# Substitutions in a minibinder against a Deinococcus hopiensis antitoxin-domain protein

The target was the Antitoxin Xre/MbcA/ParS-like toxin-binding domain-containing protein from Deinococcus hopiensis.

Target sequence: MRENKDLNPVKLAALLGMSVAELAQAVGSDAAVLQRESATISDLQSKLHPVAMLAHTLTQQLGSPESVRLWLRLPNAELDGLLPITFVLEGHAKDLEPLVRLSAEGVFS

Starting binder: SREERRLRRLRYFFDQMLDALIEMYREARSPERKRRIAEEMRFLISEYLRRVRRVEEEEEEEEEQ

All structures and binding outcomes here are in silico predictions, computed by a model rather than measured.

## Round 1: A20→W + F43→M

The binder's A20, in helix 1, grazed the target's L74 and P75, while F43, in helix 2, rested on target E66 and L70. In a word, the prediction was worse, so the starting design remained the incumbent. The variant could not be placed reliably. Tryptophan may have crowded the interface, or methionine may have been a poor stand-in for a flat ring.

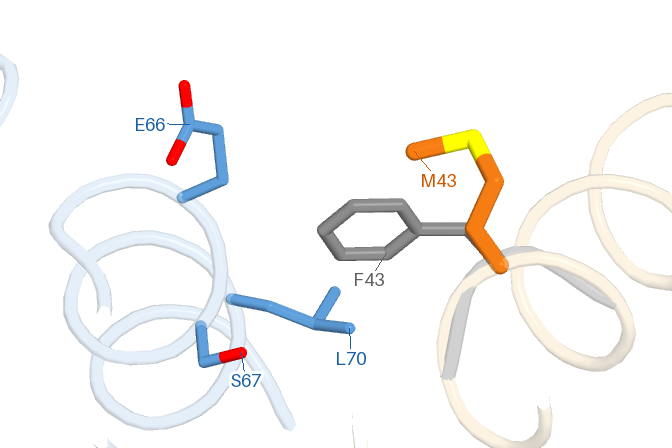
F43→M laid onto the earlier pose beside target E66, S67 and L70, with the old side chain gray, the new one orange and target residues blue. In every panel, a dashed line is a polar contact in that particular model; the description keeps to bonds found in a majority of the models.

## Round 2: F43→I

This time F43, with its contacts to target E66 and L70, was changed alone. Against the incumbent, the variant was at a disadvantage in predicted binding, and its pose was uncertain. Isoleucine is hydrophobic too, so the ring's shape or reach probably mattered.

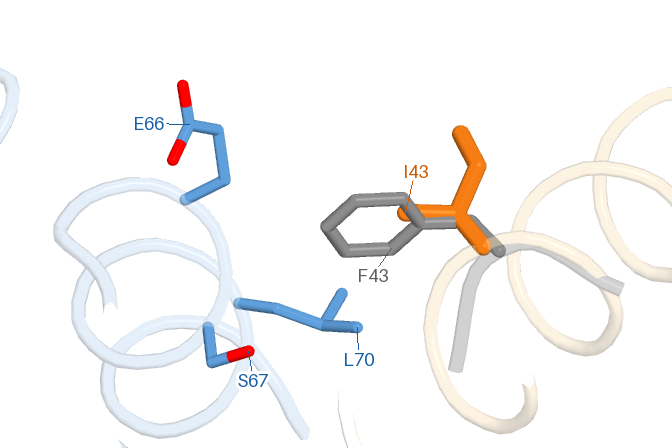
F43→I laid onto the earlier pose, with target E66, S67 and L70.

## Round 3: F13→Q

The binder's F13, in helix 1, sat among target Q61, L62, V100 and A104. Predicted binding strength seemed far lower than the incumbent's, and no dependable pose emerged. A polar amide would be a poor exchange for an aromatic ring on this largely hydrophobic patch.

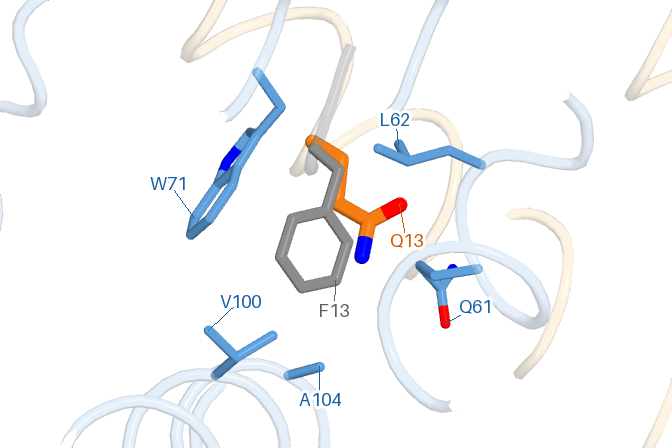
F13→Q laid onto the earlier pose, with target Q61, L62, W71, V100 and A104.

## Round 4: Y12→V + F13→N

The binder's Y12 only brushed target E78 and S103, whereas neighboring F13 covered the patch around L62 and V100. The prediction, summed up, was much worse, with no trustworthy placement. Round 3 suggested that losing the F13 ring was enough to explain this, leaving the valine's effect unknown.

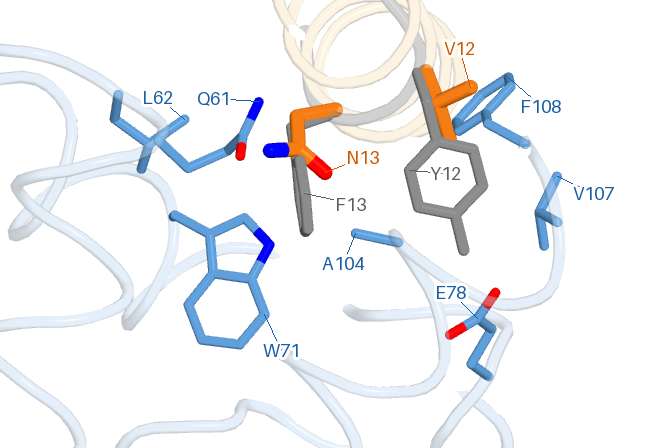
Y12→V + F13→N laid onto the earlier pose, with target residues including Q61, L62, E78 and A104.

## Round 5: F14→W + E47→G

F14, in the binder's first helix, leaned on target L62, and E47, in its second, hydrogen-bonded to target S64. The predicted advantage went to the incumbent, and the model could not settle the variant's position. Glycine cannot make that side-chain bond and tends to loosen helices, but tryptophan's bulk could equally have been responsible.

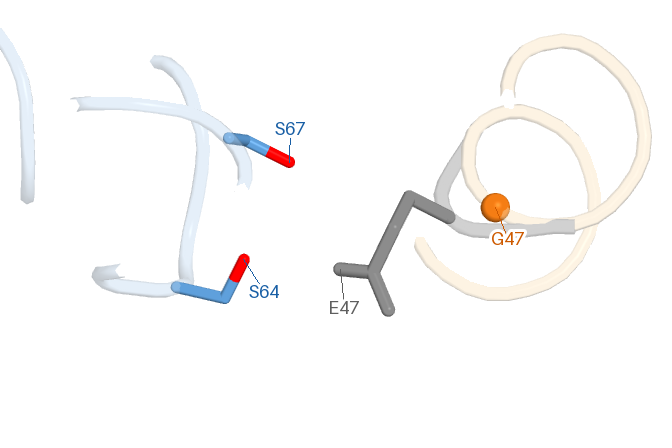
E47→G, with target S64 and S67.

## Round 6: Y12→F + R51→N

The binder's Y12 lay lightly against target E78 and S103. R51, in helix 2, hydrogen-bonded to the backbone of target Q60 and lay across G63. Computed binding strength came out far above the incumbent's, and both substitutions were carried forward.

F12 now packed against target S103, and N51 hydrogen-bonded to the backbone of L62. Dropping the hydroxyl may have let the ring settle, and a short amide may have suited that backbone better than a long, flexible arginine. Neither was isolated, so the credit belonged to the pair.

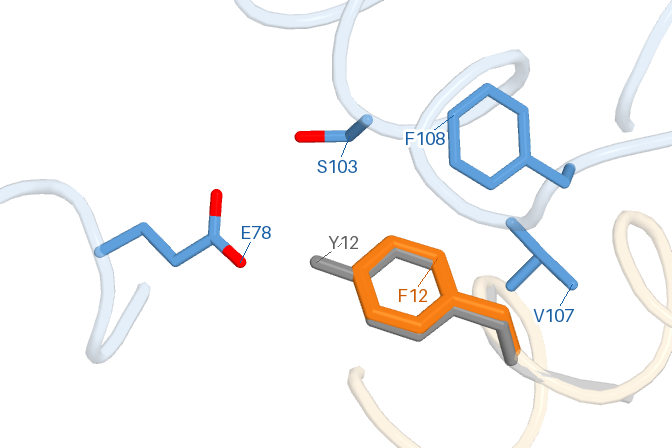
Y12→F, with target E78, S103, V107 and F108.

## Round 7: R9→I

In the new incumbent, R9 of helix 1 lay against target A104 and hydrogen-bonded to its backbone. My short summary of the prediction would be far worse. The variant had no reliable pose and was dropped. Isoleucine's side chain cannot donate a hydrogen bond, and this version of the interface may have depended on that one.

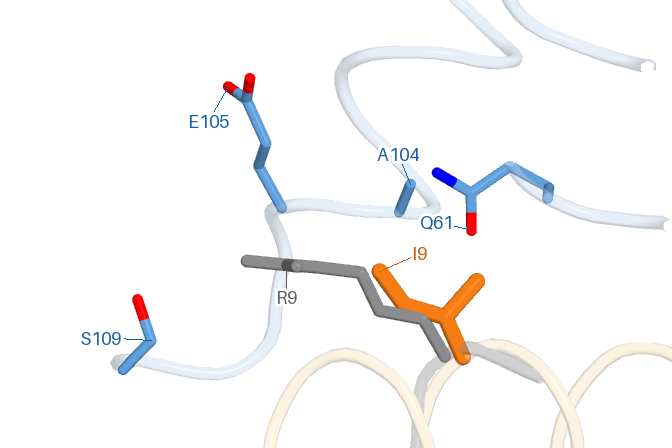
R9→I laid onto the earlier pose, with target Q61, A104, E105 and S109.

## Round 8: L10→R

The binder's L10, also in helix 1, made only glancing contact with target Q61. Between variant and incumbent, the predicted advantage went to the variant, which took over.

R10 hydrogen-bonded to the backbone of target Q60 and Q61 and lay along Q61 and L62. Arginine probably suited the carbonyls exposed at the end of that target helix, which leucine could not engage.

Other binder residues shifted too. N51 gained contact with target G63, F14 left L62, and F43 left L70. E47 lost a hydrogen bond to target S67 and came against the like-charged E66.

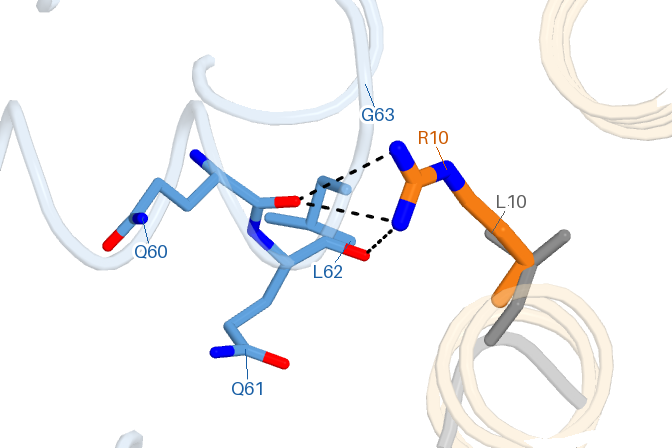
L10→R, with target Q60, Q61, L62 and G63.

## Round 9: R9→I

The substitution from round 7 was made again, now beside R10. Here the binder's R9 still rested on target A104, but without the backbone hydrogen bond. Predicted binding strength seemed higher than the incumbent's, and I9 was kept.

The isoleucine nestled against target Q61, A104 and F108, while R10 gained contact with G63 and N51 a hydrogen bond to S67. My reading is that, with R10 supplying a polar anchor, position 9 had less to lose and could profit from hydrophobic packing. The same substitution had opposite predicted effects in backgrounds just one residue apart.

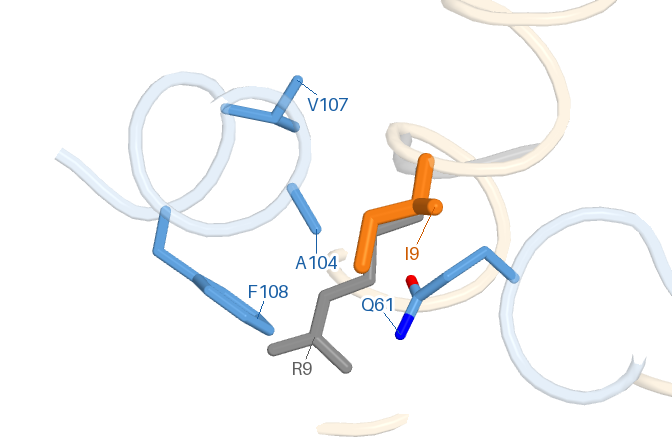
R9→I, with target Q61, A104, V107 and F108.

## Round 10: N51→E

By now the binder's N51 lay against target G63 and hydrogen-bonded to S64, S67 and the backbone of L62. Put briefly, the prediction was much worse, and the model found no convincing placement. Asparagine both donates and accepts hydrogen bonds, whereas the longer glutamate only accepts. Its negative charge may also have been unwelcome near target E66.

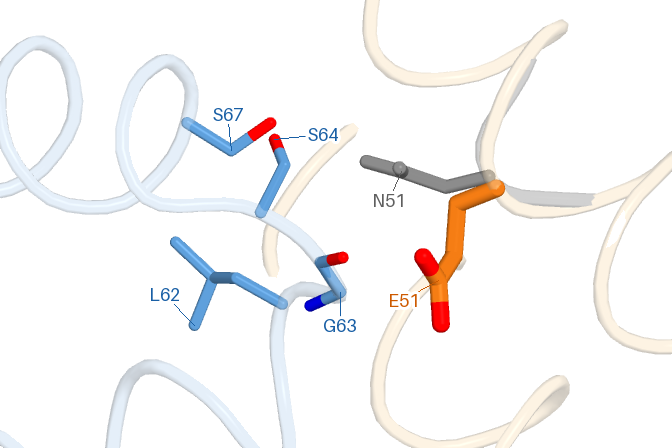
N51→E laid onto the earlier pose, with target L62, G63, S64 and S67.

## Round 11: I22→R + F43→L

I22, in the binder's first helix, had no lasting contact with the target, and F43 rested on target E66. The incumbent held the advantage in predicted binding.

Neither R22 nor L43 engaged the target steadily, although the binder's A20 gained contact with L74. Losing the ring fitted rounds 1 and 2, but an effect of R22 on the binder's own fold could not be excluded.

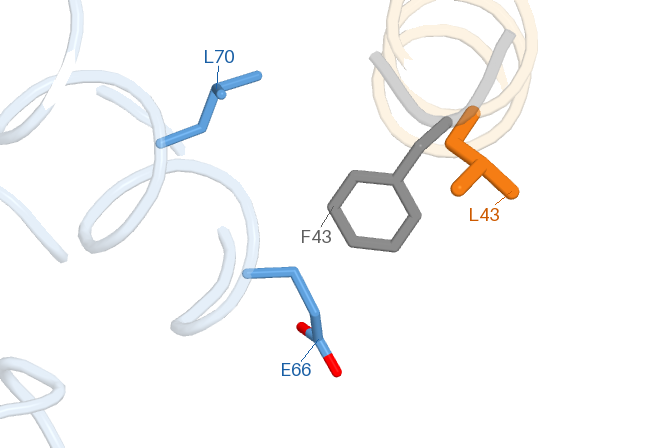
F43→L, with target E66 and L70.

## Round 12: E40→L

The binder's E40, in helix 2, just reached target L70. Modelled binding strength was about level with the incumbent's, which stayed. L40 also only skimmed L70, so the position was probably too peripheral for extra hydrophobicity to pay.

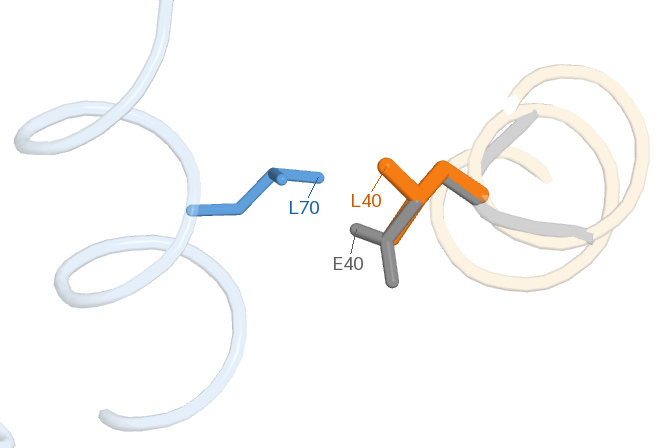
E40→L, with target L70.

## Round 13: A20→S + E27→R

The binder's A20 brushed target L74 and P75, and E27, further along helix 1, had no consistent target partner. In a word, the prediction was neutral, and neither substitution was kept. S20 hydrogen-bonded to the backbone of P75, while R27 remained unengaged. The new bond may only have repaid the cost of taking a hydroxyl out of water.

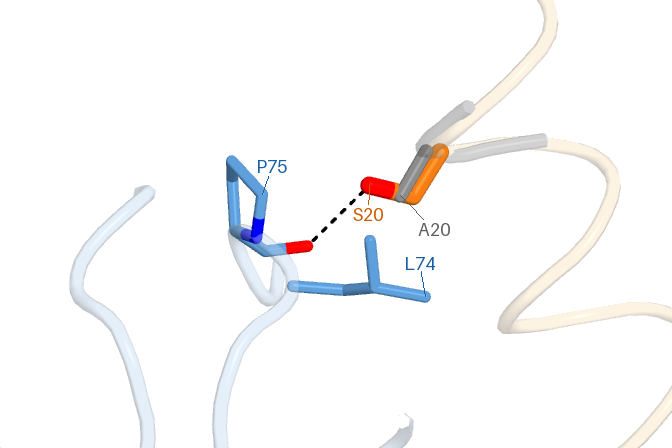
A20→S, with target L74 and P75.

## Round 14: R50→K

R50, in the binder's second helix, made no steady contact with the target. Variant versus incumbent was roughly a tie in predicted binding, so R50 stayed. Lysine kept the charge and likewise found no partner, which probably left the interface unchanged.

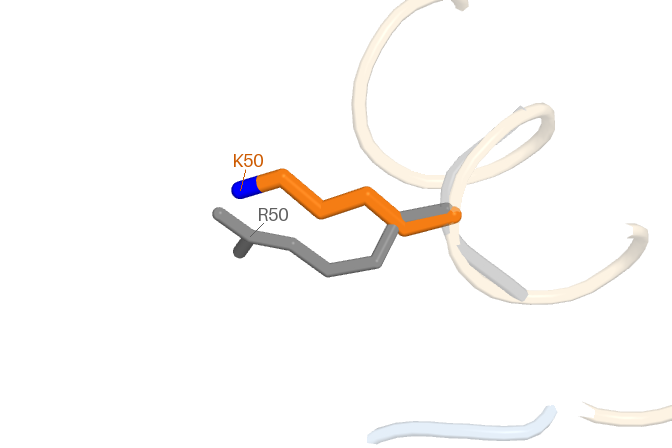
R50→K, with no target residue close enough to be drawn.

## Round 15: D15→Y

The binder's D15, in helix 1, had no regular contact with the target. Predicted binding strength fell far below the incumbent's.

Y15 hydrogen-bonded to target E66 and lay against L70, but the binder had adopted a different pose. The new aromatic may have encouraged a competing, poorer arrangement, so those contacts were not simply additions to the existing interface.

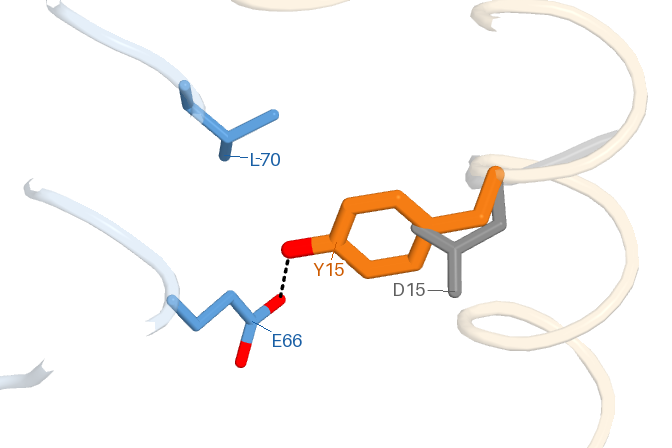
D15→Y, with the old binder laid onto the new pose, beside target E66 and L70.

## Round 16: R5→L

Near the start of the binder's first helix, R5 lay against target F108. If I had to pick one word for the prediction, it would be worse. L5 still touched F108, so the contacts alone did not explain the loss. Arginine can make a cation–π interaction with an aromatic ring, which leucine would have forfeited.

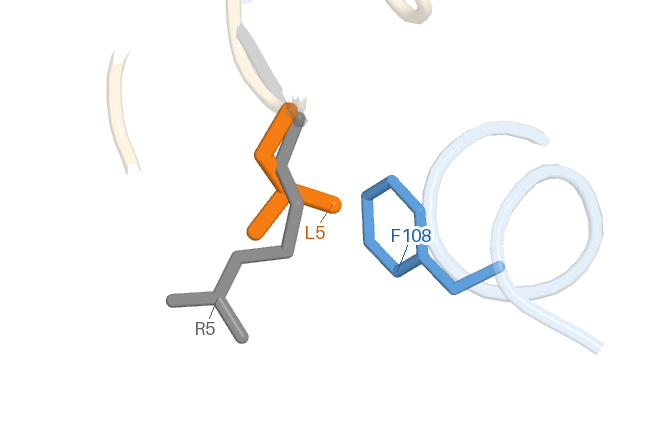
R5→L, with target F108.

## Round 17: R54→Q

The binder's R54, in helix 2, hydrogen-bonded to the backbone of target G63. In computed binding, variant and incumbent were about tied, and R54 was retained. Q54 lost the bond and only grazed G63, suggesting that this interaction contributed little.

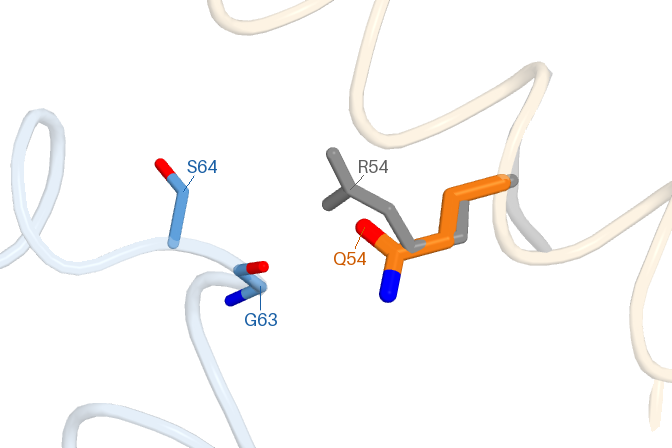
R54→Q, with target G63 and S64.

## Round 18: I37→V

I37, in the binder's second helix, had no stable target contact. Predicted binding strength seemed level with the incumbent's, which stood. V37 was equally unengaged, and trimming one carbon away from the interface apparently mattered little.

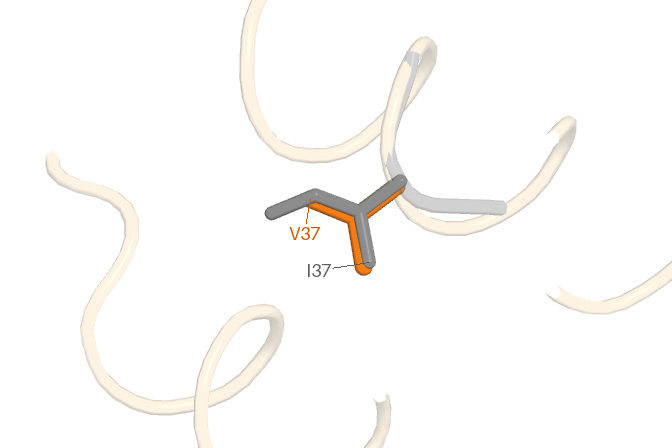
I37→V, with no target residue near enough to be drawn.

## Round 19: F13→Y + E47→N

The binder's F13 sat against target Q61, L62 and V100. E47 hydrogen-bonded to target S64 and pressed against the like-charged E66. Summed up, the prediction was worse, and the incumbent remained.

Y13 lay against target Q61, L62 and W71, hydrogen-bonding to Q61 and the backbone of V100. N47 removed the charge conflict but lost the S64 bond and only brushed E66 and S67. That loss, or the cost of burying the tyrosine hydroxyl, may have outweighed the gains, but the two could not be separated.

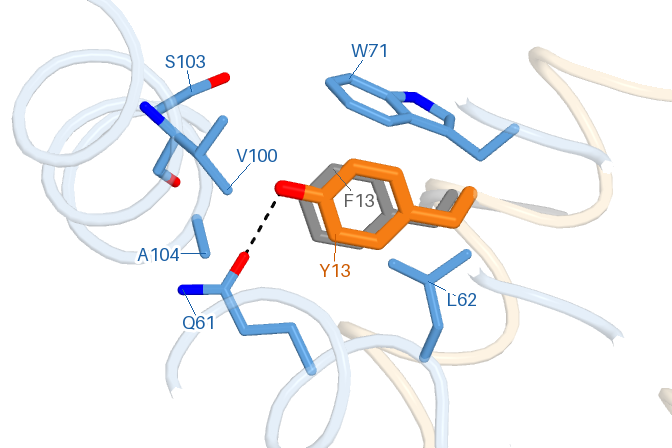
F13→Y, with target Q61, L62, W71, V100, S103 and A104.

## The final design

The best design overall came from round 9 and carried R9→I + L10→R + Y12→F + R51→N. Its interface was confidently modelled, and its predicted binding was far better than the starting design's.

Final binder: SREERRLRIRRFFFDQMLDALIEMYREARSPERKRRIAEEMRFLISEYLRNVRRVEEEEEEEEEQ

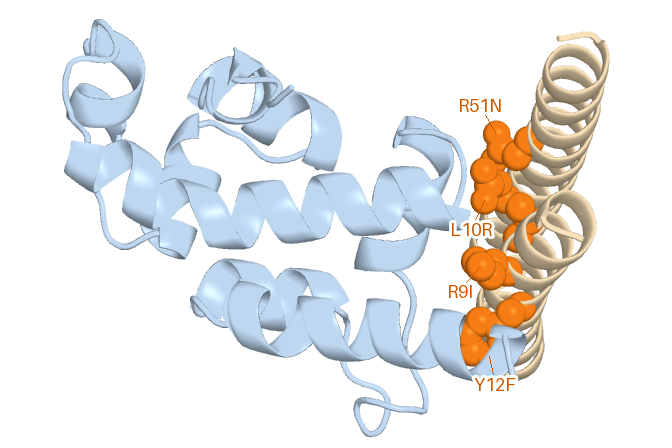
The whole final complex, with the target pale blue, the binder pale orange and the side chains that differ from the start as orange spheres.

## What the target wants from a binder

The predictions favored a largely hydrophobic face on binder helix 1, centered on F13 against target Q61, L62 and V100. Beside it, I9 met target A104 and F108, and F12 met S103 and V107. M17, L21 and M24 extended this face toward target L74, and Q16 hydrogen-bonded to W71, although none of those four was varied. Position 5 preferred arginine to leucine against target F108, and position 43 did best with phenylalanine against E66.

The target's stretch from Q60 to S67 favored hydrogen-bond donors: a long arginine at binder position 10 and a short asparagine at 51, the latter introduced together with F12. Isoleucine at 9 was favored only once R10 was present.

The predictions argued against polar amides at binder position 13, glutamate at 51, non-aromatic replacements at 43 and tyrosine at 15. Both variants that replaced E47 also fared worse, though each carried a second substitution. The changes tried at 37, 40, 50 and 54, and serine at 20 paired with arginine at 27, made little predicted difference, so a new hydrogen bond or hydrophobic residue at the margin was not in itself a gain.